The target was a bacterial ATP-binding protein.

Target sequence: MLVSKPMPVITLNRPTIIYLYGLPGSGKSFLARSLVEVISAAHVSADRLRGELFARPRYDTQEEAIINHLMSYIAGEFLRTGVSVVFDTNAARFSQRRQIRDLARKHKADHLLVWLQIDHETAYGRTQQRDRRTTDEKFAQVMTKNIFDNKVVGMQNPKEESYVVVSGKHSFTSQKSALLNKLYQMGLVGSGTVQTNITKPGLVNLVPNPSAGRVDMSRRGITIE

Starting nanobody, numbered sequentially along the chain: QVQLVESGGGLVQAGGSLRLSCAASGSTVSFNSTGWYRQAPGKERELVAAIFPGGLTYYADSVKGRFTISRDNAKNTVYLQMNSLKPEDTAVYYCNFRQFNFRDGALLSANYWGKGTPVTVSS

All structures and binding effects described here were computational predictions, not experimental measurements.

## Design 1: Tyr58Arg

Against the starting design, Tyr58Arg in the binder's CDR2 likely lost on binding. The tyrosine had packed against target Phe54, Gln62 and Ile66 and hydrogen-bonded to target Arg58. With arginine, the complex could not be modelled reliably. Removing an aromatic ring and placing a positive charge near a target arginine may both have hurt. Tyr58 was retained.

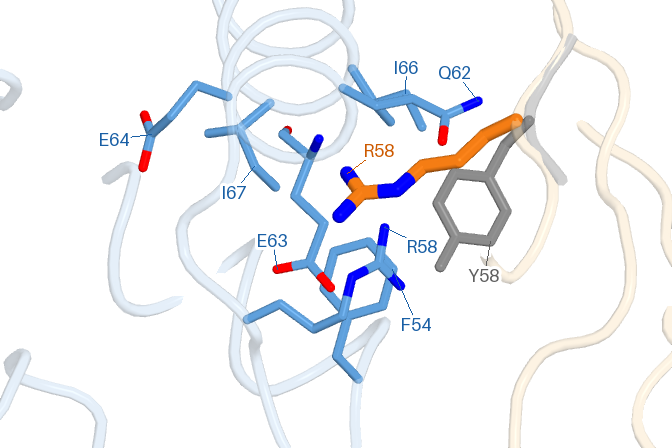
Tyr58Arg is laid onto the earlier pose near target Phe54, Arg58, Gln62 and Ile66, with the old side chain gray, the new one orange and target residues blue. These views use one predicted model apiece and draw its polar contacts as dashes; the description keeps to bonds found in a majority of the models.

## Design 2: Phe52Met, Ala106Glu and Ser109Ile

For Phe52Met in CDR2 with Ala106Glu and Ser109Ile in CDR3, predicted binding to the target was higher. Met52 kept the phenylalanine's hydrophobic partners, target Leu53, Ile66 and Leu70. Position 106 traded a marginal contact with target Arg48 for one with Phe78, while Ile109 packed against target Glu52, which serine had only grazed.

The binder shifted, and its Phe102 left target Ile224. New hydrogen bonds joined binder Tyr37 to the backbone of target Leu53, binder Asp61 to target Gln62, and binder Asn111 to target Glu52. No single substitution could be credited, and all three were carried forward.

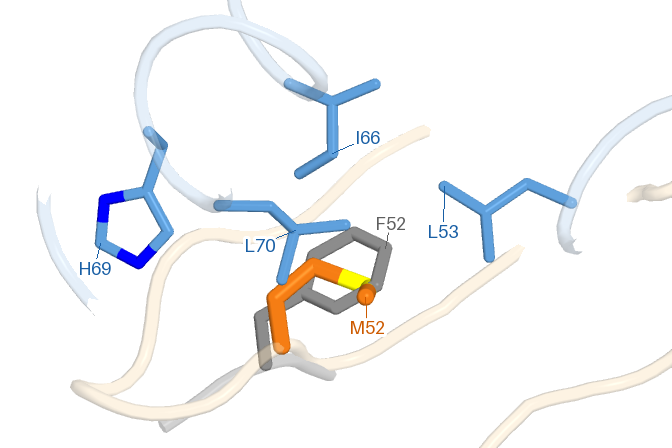
Phe52Met is shown among target Leu53, Ile66, His69 and Leu70, with the old binder laid onto the new pose.

## Design 3: Pro53Val

Pro53Val in CDR2 presumably made the binder inferior to the best design so far, Design 2. Valine preserved proline's backbone hydrogen bond to target His69 and its packing on Tyr73, but exchanged Leu70 for Pro208. As the binder moved, CDR1 gained contacts with target Leu206 and Val207, while salt bridges from binder Glu44 to target Arg56 and binder Arg98 to target Glu52 broke. Proline's rigid ring may have helped seat the loop against the target helix, and it was kept.

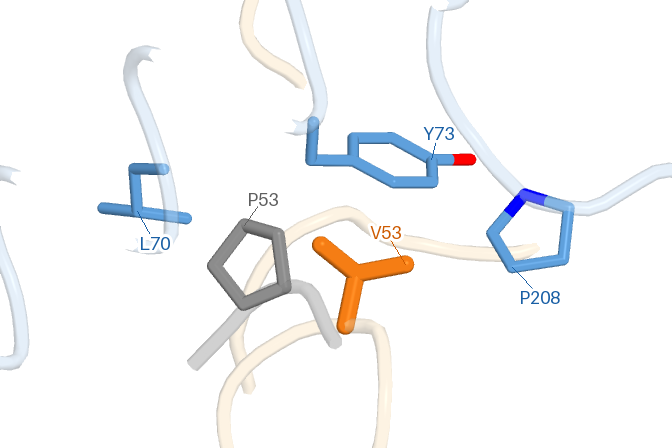
Pro53Val is shown near target Leu70, Tyr73 and Pro208, with the old binder laid onto the new pose.

## Design 4: Tyr59Gly, Phe102Arg and Ile109Pro

The combination of Tyr59Gly, Phe102Arg and Ile109Pro likely lost heavily on binding against the best design so far. Binder Tyr59 had only brushed target Gln62, but Phe102 had nestled among target Tyr73, Ile74, Glu77 and Phe78, and Ile109 had rested on Glu52. No dependable pose emerged afterward. Arginine may have suited the largely hydrophobic patch poorly, while glycine and proline could have disturbed the backbone. The effects were inseparable, and the set was discarded.

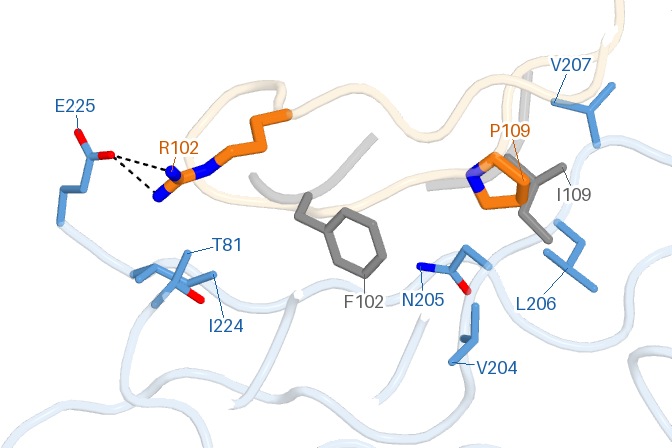
Phe102Arg and Ile109Pro are shown with target Thr81, Val204 to Val207, Ile224 and Glu225.

## Design 5: Phe102Arg, Asn111Asp and Tyr112Phe

For Phe102Arg, Asn111Asp and Tyr112Phe, all in CDR3, predicted binding was far lower, and the binder's placement was again uncertain. Besides removing the ring at 102, the set put a negative charge where Asn111 had hydrogen-bonded to the acidic target Glu52. Binder Tyr112 had made only glancing contact with target Ser211. Phe102Arg was common to this design and the last, which cast suspicion on it without isolating it. Design 2 remained the best design so far.

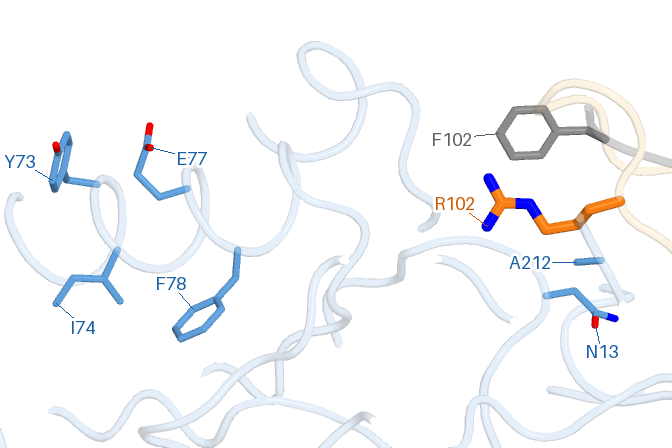
Phe102Arg is shown with target Tyr73, Ile74, Glu77 and Phe78.

## Design 6: Pro53Arg, Asn111Leu and Tyr112Met

Together, Pro53Arg, Asn111Leu and Tyr112Met presumably made the binder far inferior to the best design so far. Arg53 hydrogen-bonded to target Tyr73 but gave up proline's packing and its backbone bond to His69. Leu111 could not hydrogen-bond to target Glu52 and merely brushed Ile224, and Met112 found no lasting partner. The binder shifted, gaining some CDR2 packing but pulling its Tyr37 and Met52 off target Leu53. These losses probably outweighed the gains, and none of the substitutions was kept.

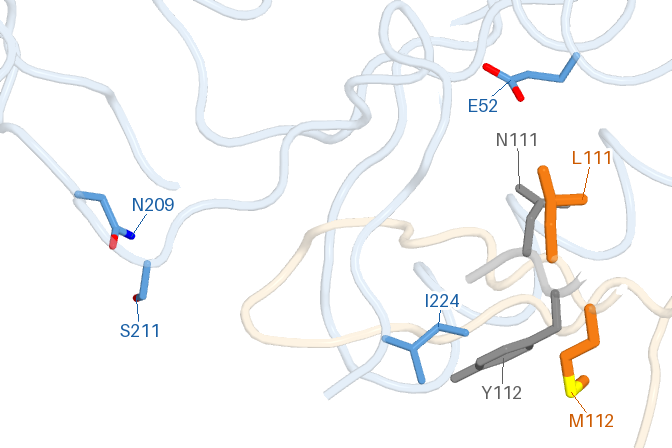
Asn111Leu and Tyr112Met are shown with target Glu52, Asn209, Ser211 and Ile224.

## Design 7: Arg98Ser

Against the best design so far, Arg98Ser in CDR3 likely lost by a wide margin. Arginine had formed a salt bridge with target Glu52, whereas the short, neutral serine made no stable target contact. The pose changed, separating binder Met52 from target Leu53 and binder Asp61 from target Gln62. This single substitution suggested that the long, positive side chain helped position the whole binder. Arg98 stayed.

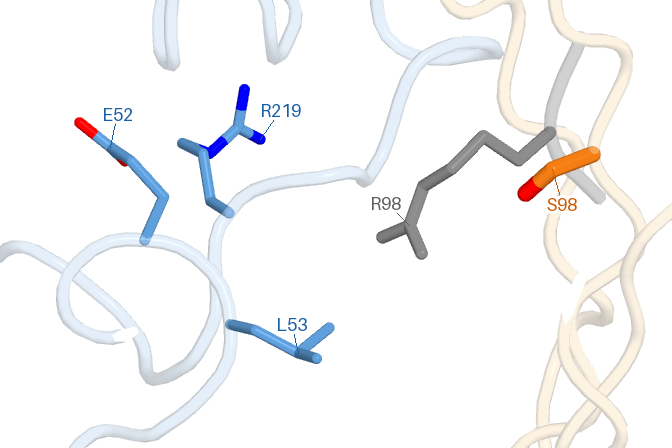
Arg98Ser is shown with target Glu52, Leu53 and Arg219.

## Design 8: Pro53Met, Asp104Val and Glu106Trp

With Pro53Met, Asp104Val and Glu106Trp, modelled binding was lower. Met53 retained contact with target His69 and Tyr73 but, like valine and arginine before it, lost Leu70. Val104 lacked the backbone hydrogen bond that Asp104 had made to target Lys200, and the bulky Trp106 only skimmed target Phe78, Gly202 and Leu203. In the altered pose, binder Arg98 packed on target Leu53 but lost its salt bridge to Glu52. The added hydrophobic bulk apparently did not compensate, and the set was dropped.

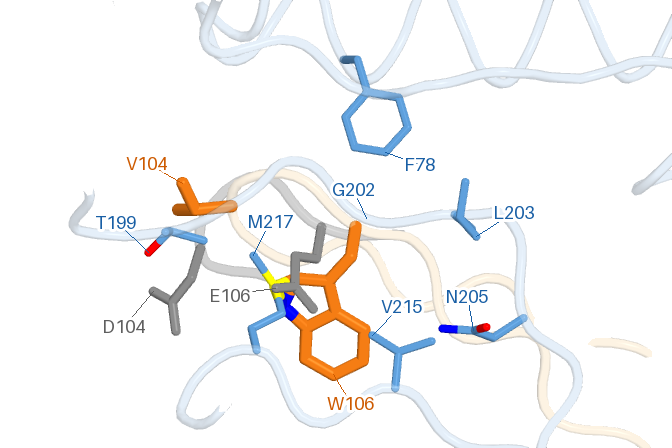
Glu106Trp and Asp104Val are shown with target Phe78, Gly202, Leu203 and their neighbors.

## Design 9: Gly105Val

Gly105Val in CDR3 presumably made the binder far superior to the best design so far. Glycine, lacking a side chain, had only skirted target Phe78 and Val83. Valine packed against target Ala41, Ala42 and Val83, apparently filling an unused hydrophobic space. As the pose adjusted, binder Arg98 gained a hydrogen bond to the backbone of target Glu52, and binder Phe100 packed on target Tyr73. Val105 was carried forward, making Design 9 the new basis for comparison.

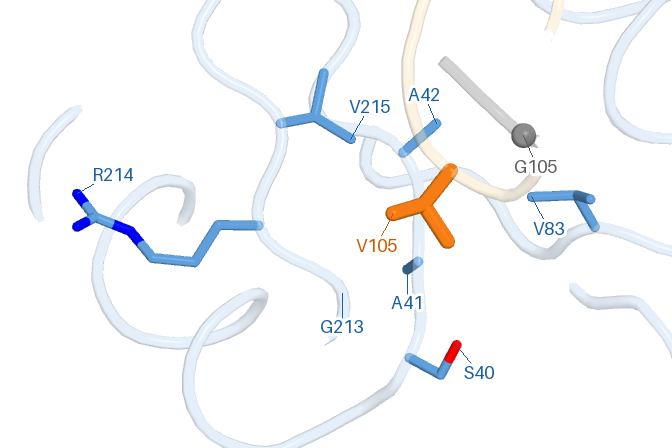
Gly105Val is shown with target Ser40, Ala41, Ala42 and Val83.

## Design 10: Ile109Lys

Ile109Lys in CDR3 likely lost on binding against the best design so far. Lysine still packed on target Glu52 and added a salt bridge to it. However, binder Arg98 lost its own salt bridge to that glutamate, Asn111 lost its hydrogen bond to it, and Phe100 left target Ile74. The lysine seemed to compete for an already satisfied partner, so Ile109 was retained.

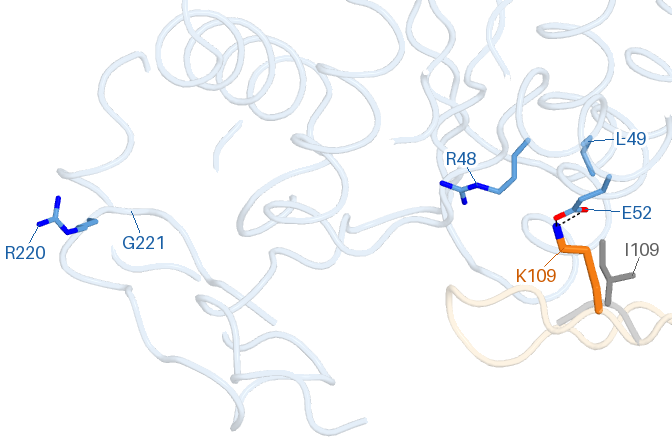
Ile109Lys is shown with target Arg48, Leu49, Glu52 and Arg220.

## Design 11: Gly54Glu

For Gly54Glu in CDR2, predicted binding held about steady. Glycine had made no consistent target contact, whereas glutamate packed on target Tyr73. Elsewhere, the hydrogen bond between binder Asp61 and target Gln62 disappeared. The gain and loss may have offset each other, and the substitution was not adopted.

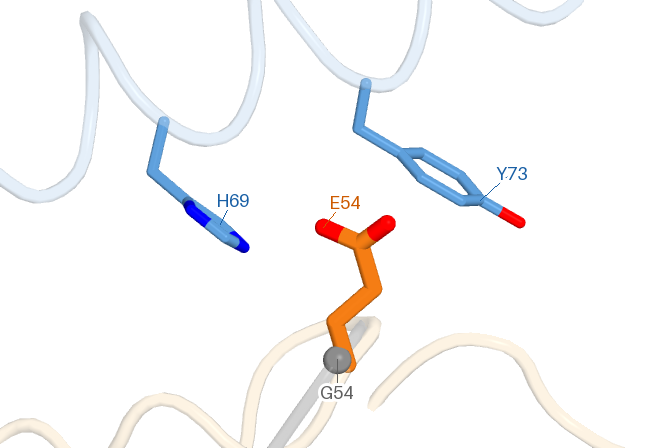
Gly54Glu is shown with target His69 and Tyr73.

## Design 12: Phe102His, Ile109Leu and Ala110Leu

Phe102His, Ile109Leu and Ala110Leu in CDR3 presumably left the binder inferior to the best design so far. The smaller, more polar histidine kept target Glu77 and Phe78 but exchanged Ile74 for Thr81. Leu109 still packed on target Glu52, and Leu110 lost alanine's faint contact with target Glu225. The binder moved, costing Met52 its packing on target Leu53 and Arg98 its bond to the target Glu52 backbone. Weaker hydrophobic packing at 102 was a plausible but unproven cause. The set was not kept.

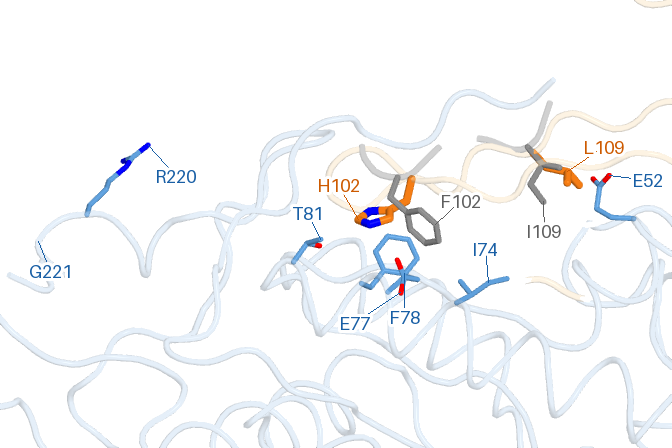
Phe102His and Ile109Leu are shown with target Glu52, Ile74, Glu77, Phe78 and Thr81.

## Design 13: Arg103Asp

Against the best design so far, Arg103Asp in CDR3 likely tied on binding. Neither side chain engaged the target consistently, which probably explained why reversing the charge mattered so little. Arg103 was left in place.

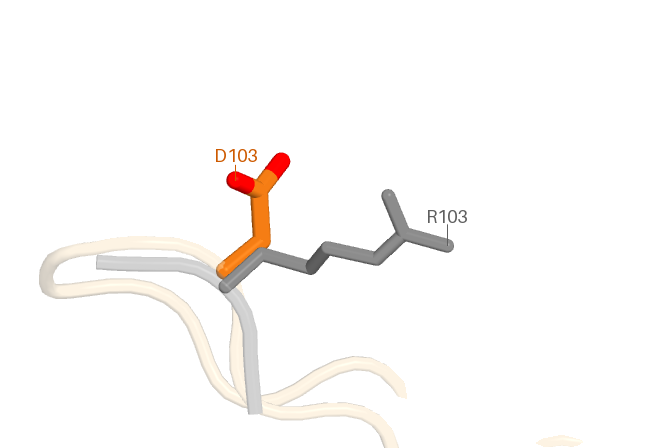
Arg103Asp is shown with no target residue near enough to be drawn.

## Design 14: Asp104Gly

For Asp104Gly in CDR3, computed binding was essentially unchanged. Both aspartate and glycine lay in only light contact with target Phe78 and Val83, so the side chain appeared to contribute little in this pose. Design 9 remained the best design so far.

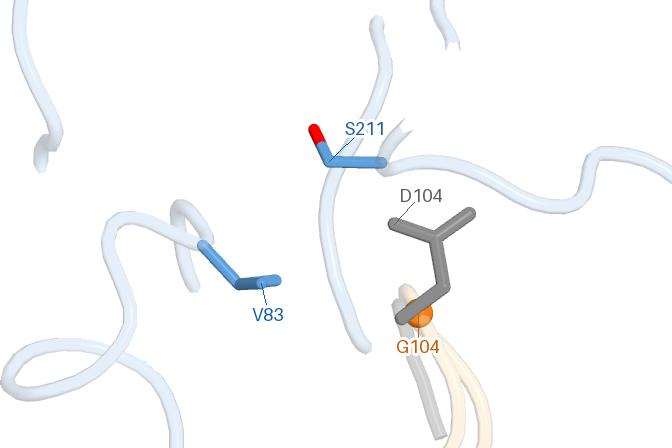
Asp104Gly is shown with target Val83 and Ser211.

## Design 15: Leu107Pro

Leu107Pro in CDR3 presumably made the binder far inferior to the best design so far. Leucine had packed on target Ile74 and Phe78, while proline reached only Phe78. The pose shifted, binder Val105 left target Val83, and binder Arg98 and Asn111 lost their salt bridge and hydrogen bond, respectively, to target Glu52. Proline probably both reduced the packing and distorted the loop. Leu107 was retained.

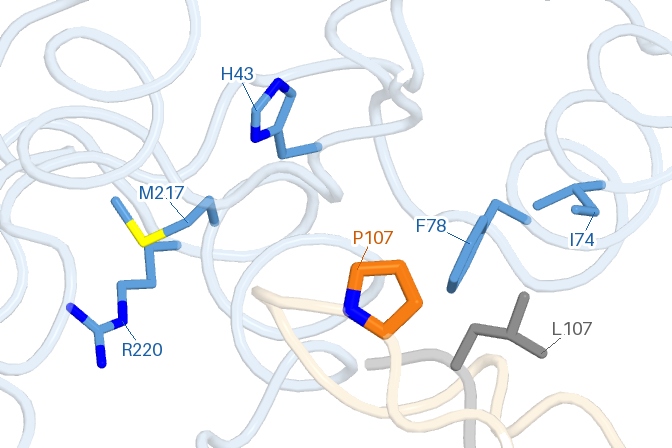
Leu107Pro is shown with target His43, Ile74 and Phe78.

## The final design

Design 9, carrying Phe52Met, Gly105Val, Ala106Glu and Ser109Ile, was the best overall. It had a confidently modelled interface and was predicted to bind far better than the starting nanobody.

Final sequence: QVQLVESGGGLVQAGGSLRLSCAASGSTVSFNSTGWYRQAPGKERELVAAIMPGGLTYYADSVKGRFTISRDNAKNTVYLQMNSLKPEDTAVYYCNFRQFNFRDVELLIANYWGKGTPVTVSS

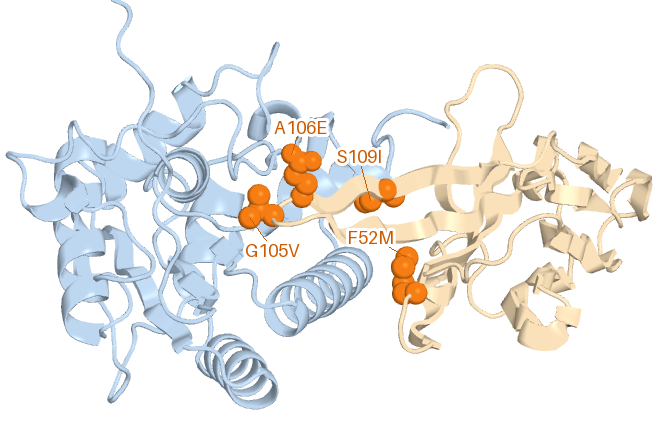
The final complex is shown with the target pale blue, the binder pale orange and the side chains that differ from the start as orange spheres.

## What the target favored

The predictions favored broad hydrophobic coverage of the target helix running from Ile66 to Phe78. Binder Met52, Pro53 and Leu56 covered one end, with the aromatic Tyr58 also reaching target Phe54. Binder Phe100, Phe102 and Leu107 gathered around target Ile74. A compact hydrophobic side chain at binder position 105, against target Ala41, Ala42 and Val83, gave the clearest predicted gain from one substitution.

At target Glu52, the predictions favored one positive partner, binder Arg98, supported by a neutral hydrogen-bond donor at 111 and nonpolar packing at 109. Binder positions 54, 103 and 104 tolerated the single substitutions tried, without benefit.

The predictions argued against shortening binder Arg98, adding a competing lysine at 109, replacing Pro53, putting arginine at 58 or placing proline at 107. Polar or charged residues at 102 also looked unfavorable, although they were tried only in combination. A new contact was seldom worthwhile when it displaced those that already held the binder in position.